# Designing an antibody against Holliday junction resolvase

The target was Holliday junction resolvase: MEDDWTHHGKVRAREAGGELTLVVDGLTTQGKYYKPLIYEFFRKSWRGSRPAWGEFSVEIGMEYVGEPPWMDLDNLAKALLDAIKGYAFHDDAQVARLLVERRPGERERIIIQVRKLNSNLMRRTLEG

The starting antibody Fv, with heavy (HC) and light (LC) chains each numbered sequentially, was: VH: EVQLVESGGGLVQPGGSLRLSCAASGFTFSEYEMHWVRQAPGKGLEWVASINSGISFTSYADSVKGRFTISADTSKNTAYLQMNSLRAEDTAVYYCARNRGMFLMVNNGDDMAYWGQGTLVTVSS VL: DIQMTQSPSSLSASVGDRVTITCRASQSVGSIRVAWYQQKPGKAPKLLIYSASKLQSGVPSRFSGSRSGTDFTLTISSLQPEDFATYYCQQSSFYSPPTFGQGTKVELK

Predicted complex (target, then binder):
């Protein structure tokens, strides 16, 4: 299970069951670091799936130890979505569902889970 | 023991170039963000540039963009500031500084806990 | 960018006085972190306080910091002769590069 991960520095990722899971092994309130950190991982180490068209569900978990960090979740989400754009999907407009939450954990980290949604979404909205 | 030693300051004419060095010891260079901060004579502190060599991140103050380039040689534990197209208003003591904590830590800020002694750059005709 | 407006620009005080220096951030951002520095003539700045209120290792407990909204305060509870210096606040945040206040010179009477 853990042997399925691709690692580069503080970042690891895997694909399982149609879901891309990316983990940053650490947490910072300085948002400027997330894009270069994740970009280096994807460019240097990732050999998995390429970005795809269609709509996606993205879930972002910020795990903290002790007191929750003082950080606006919408700012965190913007930084992380910008960092995975071009690797998970082509454009942020493809994100049809976004969940961002903070939760206690055993160590500080960011977990991002990306899944492609049903390709018939446009057809369903027109039929409703 | 964390130590930072600047060098390369001196007198230079307007339009000239100068390269500053910050030799560092006592820590793993790629785990921390480094800064150049300057202080004009009788004036306050002004942030100039930052580098995180572990993730190839650099940033610059608007006043120096396009003229200054920050870089690092991790094998020598040394940061550099290449200053081109120098102006009289660039006259200052230039300090290198390191953040207190590693860049991927919660509650971290640009808390510059370690500073060098400074090196004087004078831009005068 | 977030600007830090520091006041007063200078003050004179006696040994034993309580001294208070204030910085105001131009924007209310929850991620803002404020550091306070002491600088003596001819020396590099020295970090005193980080994250608005946390005391740096080796700094005397007479120094303290606090935050109220966009206002950040450095307090010296009982001024000592070695506390004659210039003090700077400095912010860092999710959005802004580091910026410093203009400085406060503390002179002994």
């Amino acid at each position: 299970m853990e042997d399925d991960w691709t690692h580069h520095g503080k970042v690891r990722a895997r694909e399982a069951g149609g879901e891309l899971t990316l983990v940053v092994d650490g947490l910072t309130t300085q948002g400027k670091y997330y894009k270069p950190l994740i970009y280096e991982f994807f460019r240097k180490s990732w050999r998995g799936s390429r970005p795809a068209w269609g709509e996606f569900s993205v879930e972002i978990g910020m795990e903290y130890v002790g007191e929750p960090p003082w950080m606006d979740l919408d700012n965190l989400a913007k930084a992380l979505l910008d960092a995975i754009k071009g690797y998970a999907f082509h454009d942020d407009a493809q994100v049809a569902r976004l969940l961002v939450e903070r939760r206690p954990g055993e160590r500080e980290r960011i977990i991002i889970q990306v899944r492609k949604l049903n390709s018939n979404l446009m057809r369903r909205t027109l039929e409703g | 023991e964390v130590q930072l030693v600047e060098s390369g300051g001196g007198l230079v004419q307007p339009g000239g170039s100068l390269r500053l060095s910050c030799a560092a010891s006592g820590f793993t260079f790629s785990e921390y963000e480094m800064h150049w901060v300057r202080q004009a004579p009788g004036k306050g502190l002004e942030w100039v540039a930052s580098i995180n060599s572990g993730i190839s991140f650099t940033s610059y103050a608007d006043s120096v963009k396009g003229r200054f380039t920050i870089s690092a040689d991790t094998s020598k534990n040394t940061a550099y500031l290449q200053m081109n197209s120098l102006r009289a208003e660039d006259t200052a003591v230039y300090y290198c500084a390191r953040n207190r904590g590693m860049f991927l830590m919660v509650n971290n800020g640009d808390d510059m806990a370690y500073w060098g002694q400074g090196t004087l750059v004078t831009v005068s005709s | 960018d977030i600007q830090m407006t520091q006041s007063p620009s200078s003050l004179s005080a006696s040994v034993g006085d309580r001294v208070t220096i204030t910085c105001r951030a131009s924007q209310s951002v929850g991620s803002i972190r404020v550091a306070w520095y002491q600088q003596k003539p001819g020396k590099a700045p020295k970090l005193l306080i980080y994250s608005a209120s946390k005391l740096q290792s080796g700094v005397p407990s007479r120094f303290s910091g606090s935050r109220s909204g966009t206002d950040f305060t450095l307090t010296i509870s009982s001024l000592q002769p070695e506390d004659f210096a210039t003090y700077y606040c400095q912010q860092s945040s999710f959005y802004s590069p580091p910026t410093f206040g203009q400085g406060t010179k503390v002179e002994l009477k």

All structures and binding effects here were predicted by computation, not measured.

## Round 1: LC Y95→N

LC Y95→N earned the label of predicted affinity-neutral. In CDR-L3, the tyrosine had hydrogen-bonded to and packed against target N75; asparagine only grazed it. That contact seemed dispensable, and the starting design remained the current lead.

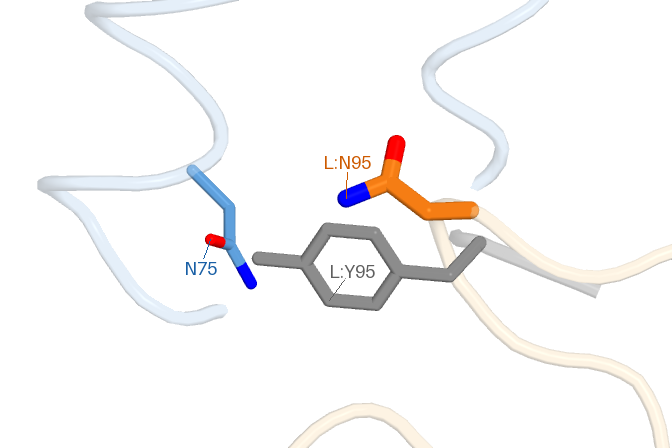
LC Y95→N beside target N75, with the old side chain gray, the new one orange and the target blue. The close-ups each come from a single predicted structure, whose polar contacts are dashed; the discussion ignores those that don't recur across predictions.

## Round 2: HC D110→Q

Judged against the current lead, HC D110→Q had a looser predicted hold. The CDR-H3 aspartate had hydrogen-bonded to target Q30 and formed a salt bridge with target K32. The variant could not be placed reliably, but neutral glutamine cannot make that bridge, a likely cost.

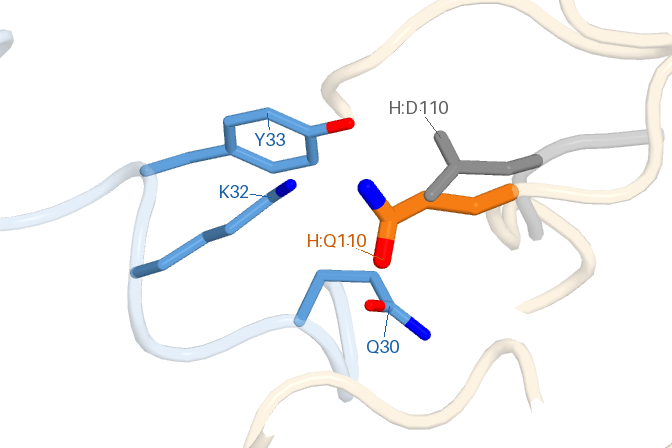
HC D110→Q near target Q30, K32 and Y33.

## Round 3: HC G109→Y

HC G109→Y came out as a predicted downgrade. This CDR-H3 glycine had just brushed target Q30. With no dependable pose, we could only suspect that the aromatic ring crowded the site.

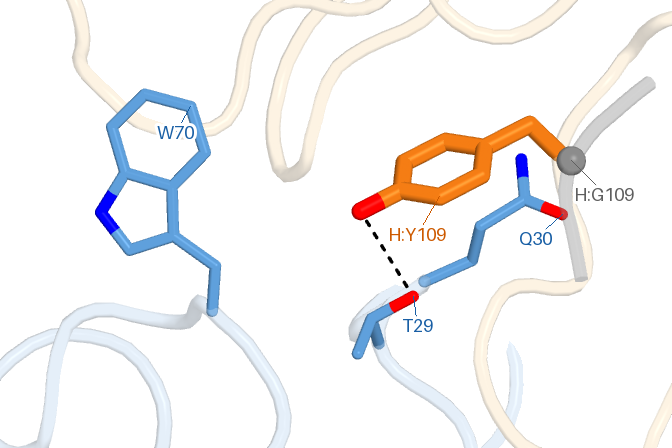
HC G109→Y near target T29, Q30 and W70.

## Round 4: HC L104→I, N107→G, D110→E and LC F94→L

The modeled complex suggested that these changes greatly loosened binding. HC L104 had nestled against target K10, V24, G26, T28 and L37, and LC F94 against target T29, G31, M71, N75 and A79. HC D110 had supplied the salt bridge, while HC N107 skimmed target T29. Even conservative changes alter shape and reach, but the pose was uncertain and none could be blamed alone.

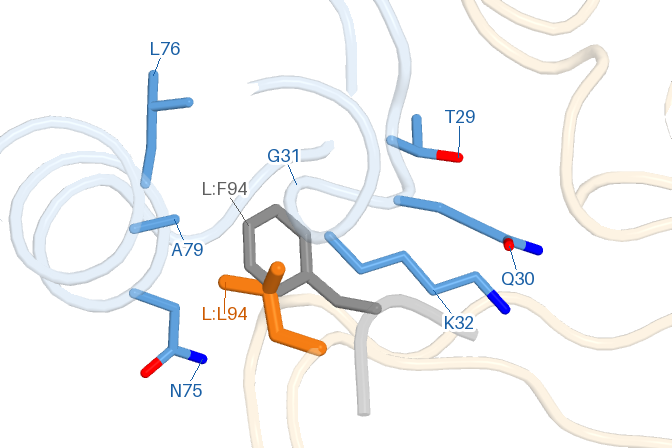
LC F94→L among target T29, G31, N75, A79 and neighbors.

## Round 5: HC N52→R, L104→F and LC G30→A, S31→R

This set was expected to weaken the complex severely. HC N52 had lightly touched target Y33, and LC G30 and S31 target W70. Only HC L104 had been well packed, making its bulkier replacement a suspect, though no trustworthy pose emerged.

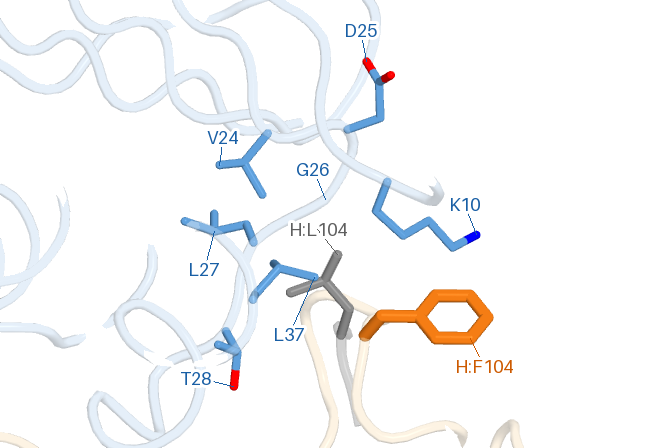
HC L104→F, laid onto the earlier design's pose, near target K10, V24, T28 and L37.

## Round 6: HC L104→A

The prediction for HC L104→A was strongly affinity-reducing. Here the CDR-H3 leucine was tested alone. The variant's placement was unresolved, but alanine was presumably too short to cover the greasy patch around target V24 and L37.

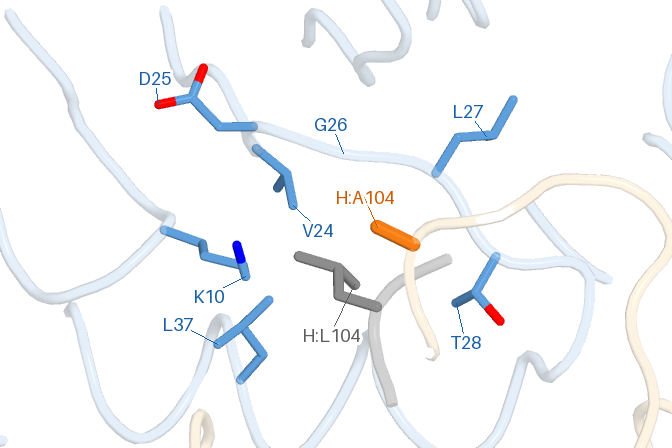
HC L104→A near target K10, V24, T28 and L37.

## Round 7: HC G54→F, F103→L, D110→G and LC G30→N

Against the current lead, this variant's computed grip was far looser. HC F103 had packed on target Y33, while HC G54 and LC G30 had grazed target E40 and W70, respectively. No convincing pose formed. Removing the HC D110 charge again may have contributed.

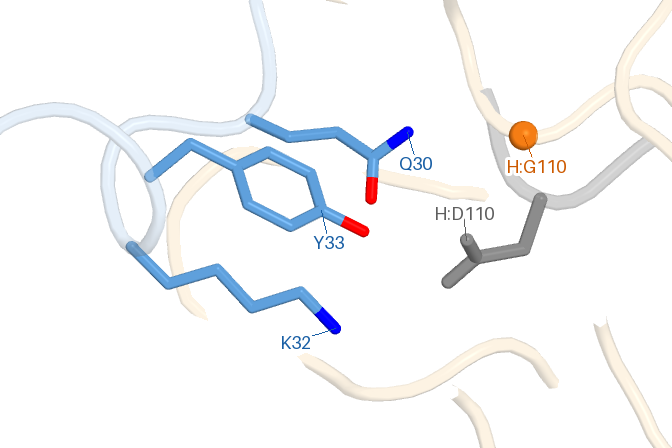
HC D110→G near target Q30, K32 and Y33.

## Round 8: HC I55→W and LC S31→M, F94→Y

These changes amounted to a large predicted downgrade. HC I55, in CDR-H2, had rested on the target helix at Y33, P36 and L37. LC F94 had been closely surrounded, and LC S31 peripheral. Every replacement was larger, so crowding was plausible, but the model settled on no clear arrangement.

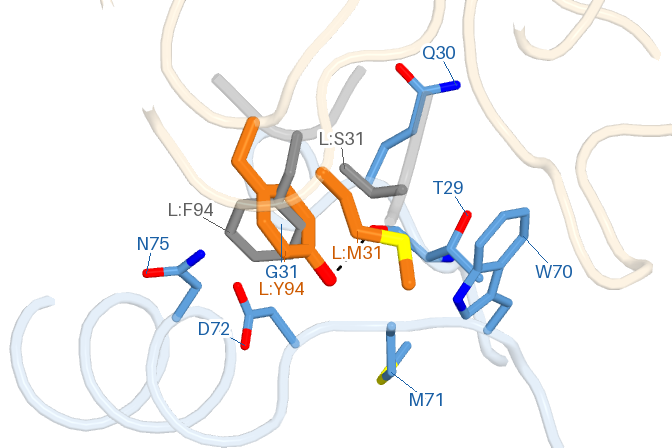
LC F94→Y and S31→M near target T29, G31, W70, M71 and N75.

## Round 9: HC V106→P

Modeling suggested that HC V106→P tightened binding. Proline kept the valine's packing on target L27, P69 and E108 but, lacking an amide hydrogen, gave up its backbone hydrogen bond to L27. Meanwhile, HC F103 and N107 gained backbone hydrogen bonds with target T28 and T29, respectively, and HC L104 packed on L27. Proline may have stiffened CDR-H3 into a complementary shape. This became the current lead.

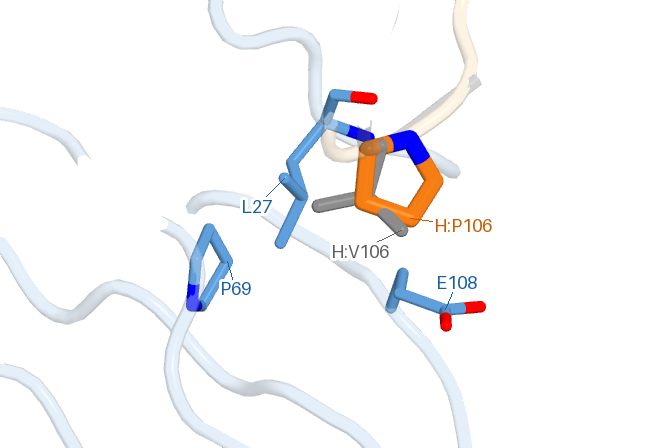
HC V106→P beside target L27, P69 and E108.

## Round 10: HC S56→D, L104→F, N108→I

This trio was expected to weaken the complex greatly. HC N108 had shared a backbone hydrogen bond with target T29, and HC S56 had skimmed target E40. Aspartate might have repelled that glutamate, and phenylalanine might have overfilled the leucine's site; without a credible pose, both remained guesses.

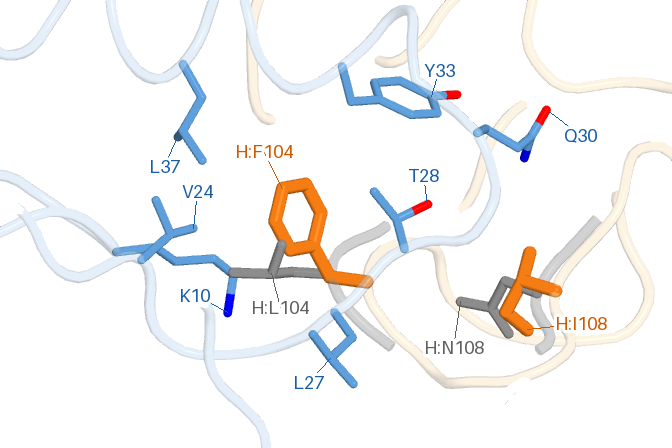
HC L104→F and N108→I near target V24, L27, Q30, Y33 and L37.

## Round 11: HC G54→R, N99→Q, L104→I and LC G30→D

The computed verdict on this set was sharply affinity-reducing. HC G54 and N99 had made only glancing contacts, while LC G30 had a backbone hydrogen bond with target W70. The new contacts were unclear, though isoleucine's different branching may have fitted the HC L104 site poorly.

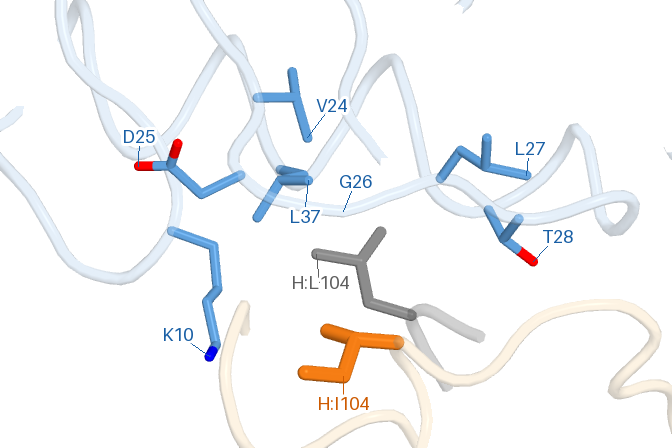
HC L104→I, laid onto the earlier design's pose, near target K10, V24, L27 and L37.

## Round 12: HC M105→S, G109→Q and LC R33→M, Y95→D

Compared with the current lead, this variant's predicted hold was firmer. HC S105 kept the backbone pairing with target L27, which needed no methionine side chain. HC Q109 grazed target T29 and Q30. In CDR-L1, M33 traded the arginine's hydrogen bonds to target T29 and W70 for packing on W70. LC D95 left target N75 and barely reached K32, and HC N107 and N108 lost hydrogen bonds. The contacts did not explain the gain, but all four changes entered the current lead.

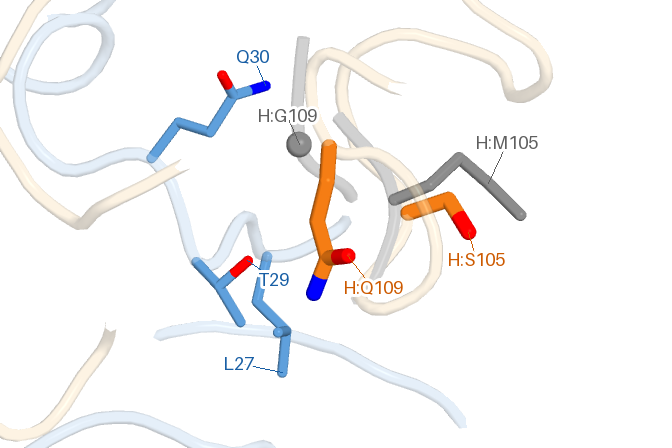
HC M105→S and G109→Q near target L27, T29 and Q30.

## Round 13: HC F57→Y, P106→I and LC I32→S, M33→R

Together, these changes were a steep predicted downgrade. HC I106 restored the backbone bond to target L27, and LC R33 hydrogen-bonded to target T29. But HC Y57 kept only target K32, losing Y33 and P36, and LC S32 lost a faint touch on target W70. HC L104 also slipped off target L27, and LC F94 off target M71. Lost packing may have outweighed the new hydrogen bonds.

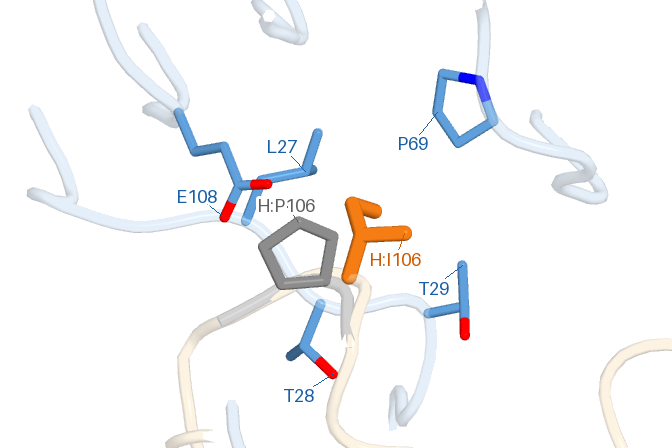
HC P106→I near target L27, T29, P69 and E108.

## Round 14: HC N52→V and LC S31→R, M33→R

The model indicated that these changes tightened binding. In CDR-H2, V52 packed on target Y33, which asparagine had only brushed. LC R31 turned faint contacts into packing on target W70, M71 and D72, with a salt bridge to D72. LC R33 hydrogen-bonded to target T29 and the W70 backbone. Elsewhere, HC N108 and LC S92 gained hydrogen bonds, and LC G30 lost one. Both arginines had appeared in poorer variants, so context evidently mattered. The set became the current lead.

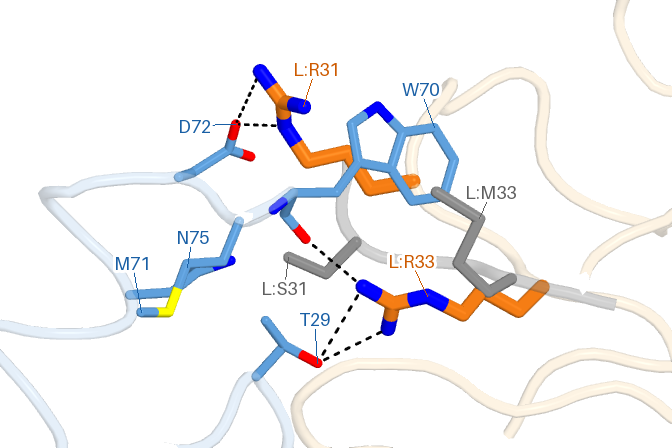
LC S31→R and M33→R near target T29, W70, M71 and D72.

## Round 15: LC R33→P

LC R33→P was expected to weaken the complex. Proline lost the hydrogen bonds to target T29 and W70, and neighboring LC R31 lost its salt bridge with target D72. Because methionine had been tolerated here, proline probably also disturbed the loop's shape. The current lead stood.

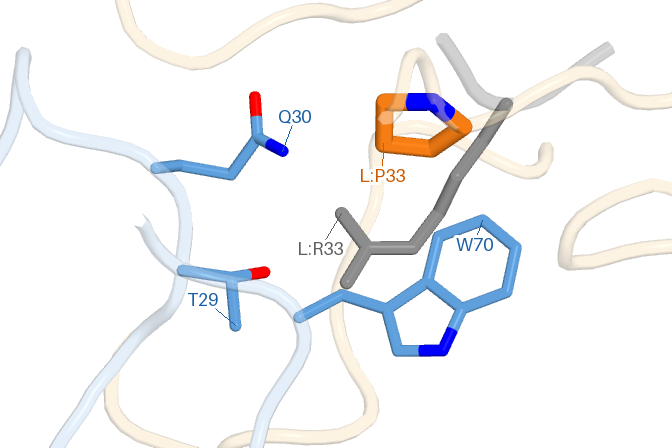
LC R33→P near target T29, Q30 and W70.

## What this target wants

The best design came from round 14 and was predicted to bind far better than the start. It carried HC N52→V, M105→S, V106→P and G109→Q, plus LC S31→R and Y95→D.

Its sequence was: VH: EVQLVESGGGLVQPGGSLRLSCAASGFTFSEYEMHWVRQAPGKGLEWVASIVSGISFTSYADSVKGRFTISADTSKNTAYLQMNSLRAEDTAVYYCARNRGMFLSPNNQDDMAYWGQGTLVTVSS VL: DIQMTQSPSSLSASVGDRVTITCRASQSVGRIRVAWYQQKPGKAPKLLIYSASKLQSGVPSRFSGSRSGTDFTLTISSLQPEDFATYYCQQSSFDSPPTFGQGTKVELK

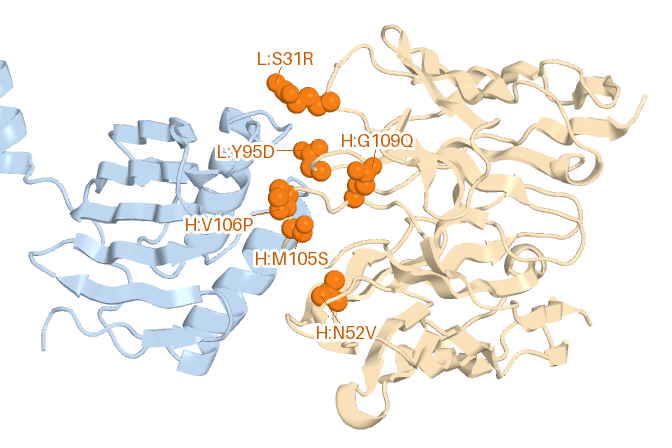
The final complex, with the target pale blue, the binder pale orange and side chains differing from the start as orange spheres.

The predictions favored a CDR-H3 fitted along target L27 and T28, with leucine at HC 104, backbone pairing at HC 105 and proline at HC 106. On the target helix, they favored hydrophobic HC V52, I55, F57 and F103 around Y33, and acidic HC E33 and D110 facing K32. LC F94 packed broadly near target G31 and N75, while arginines at LC 31 and 33 suited target D72, W70 and T29. Several of these preferences rested on contacts or grouped changes rather than isolated tests.

LC 95 appeared forgiving. The predictions argued against replacing HC L104, neutralizing HC D110, or placing tyrosine at HC 109 or proline at LC 33.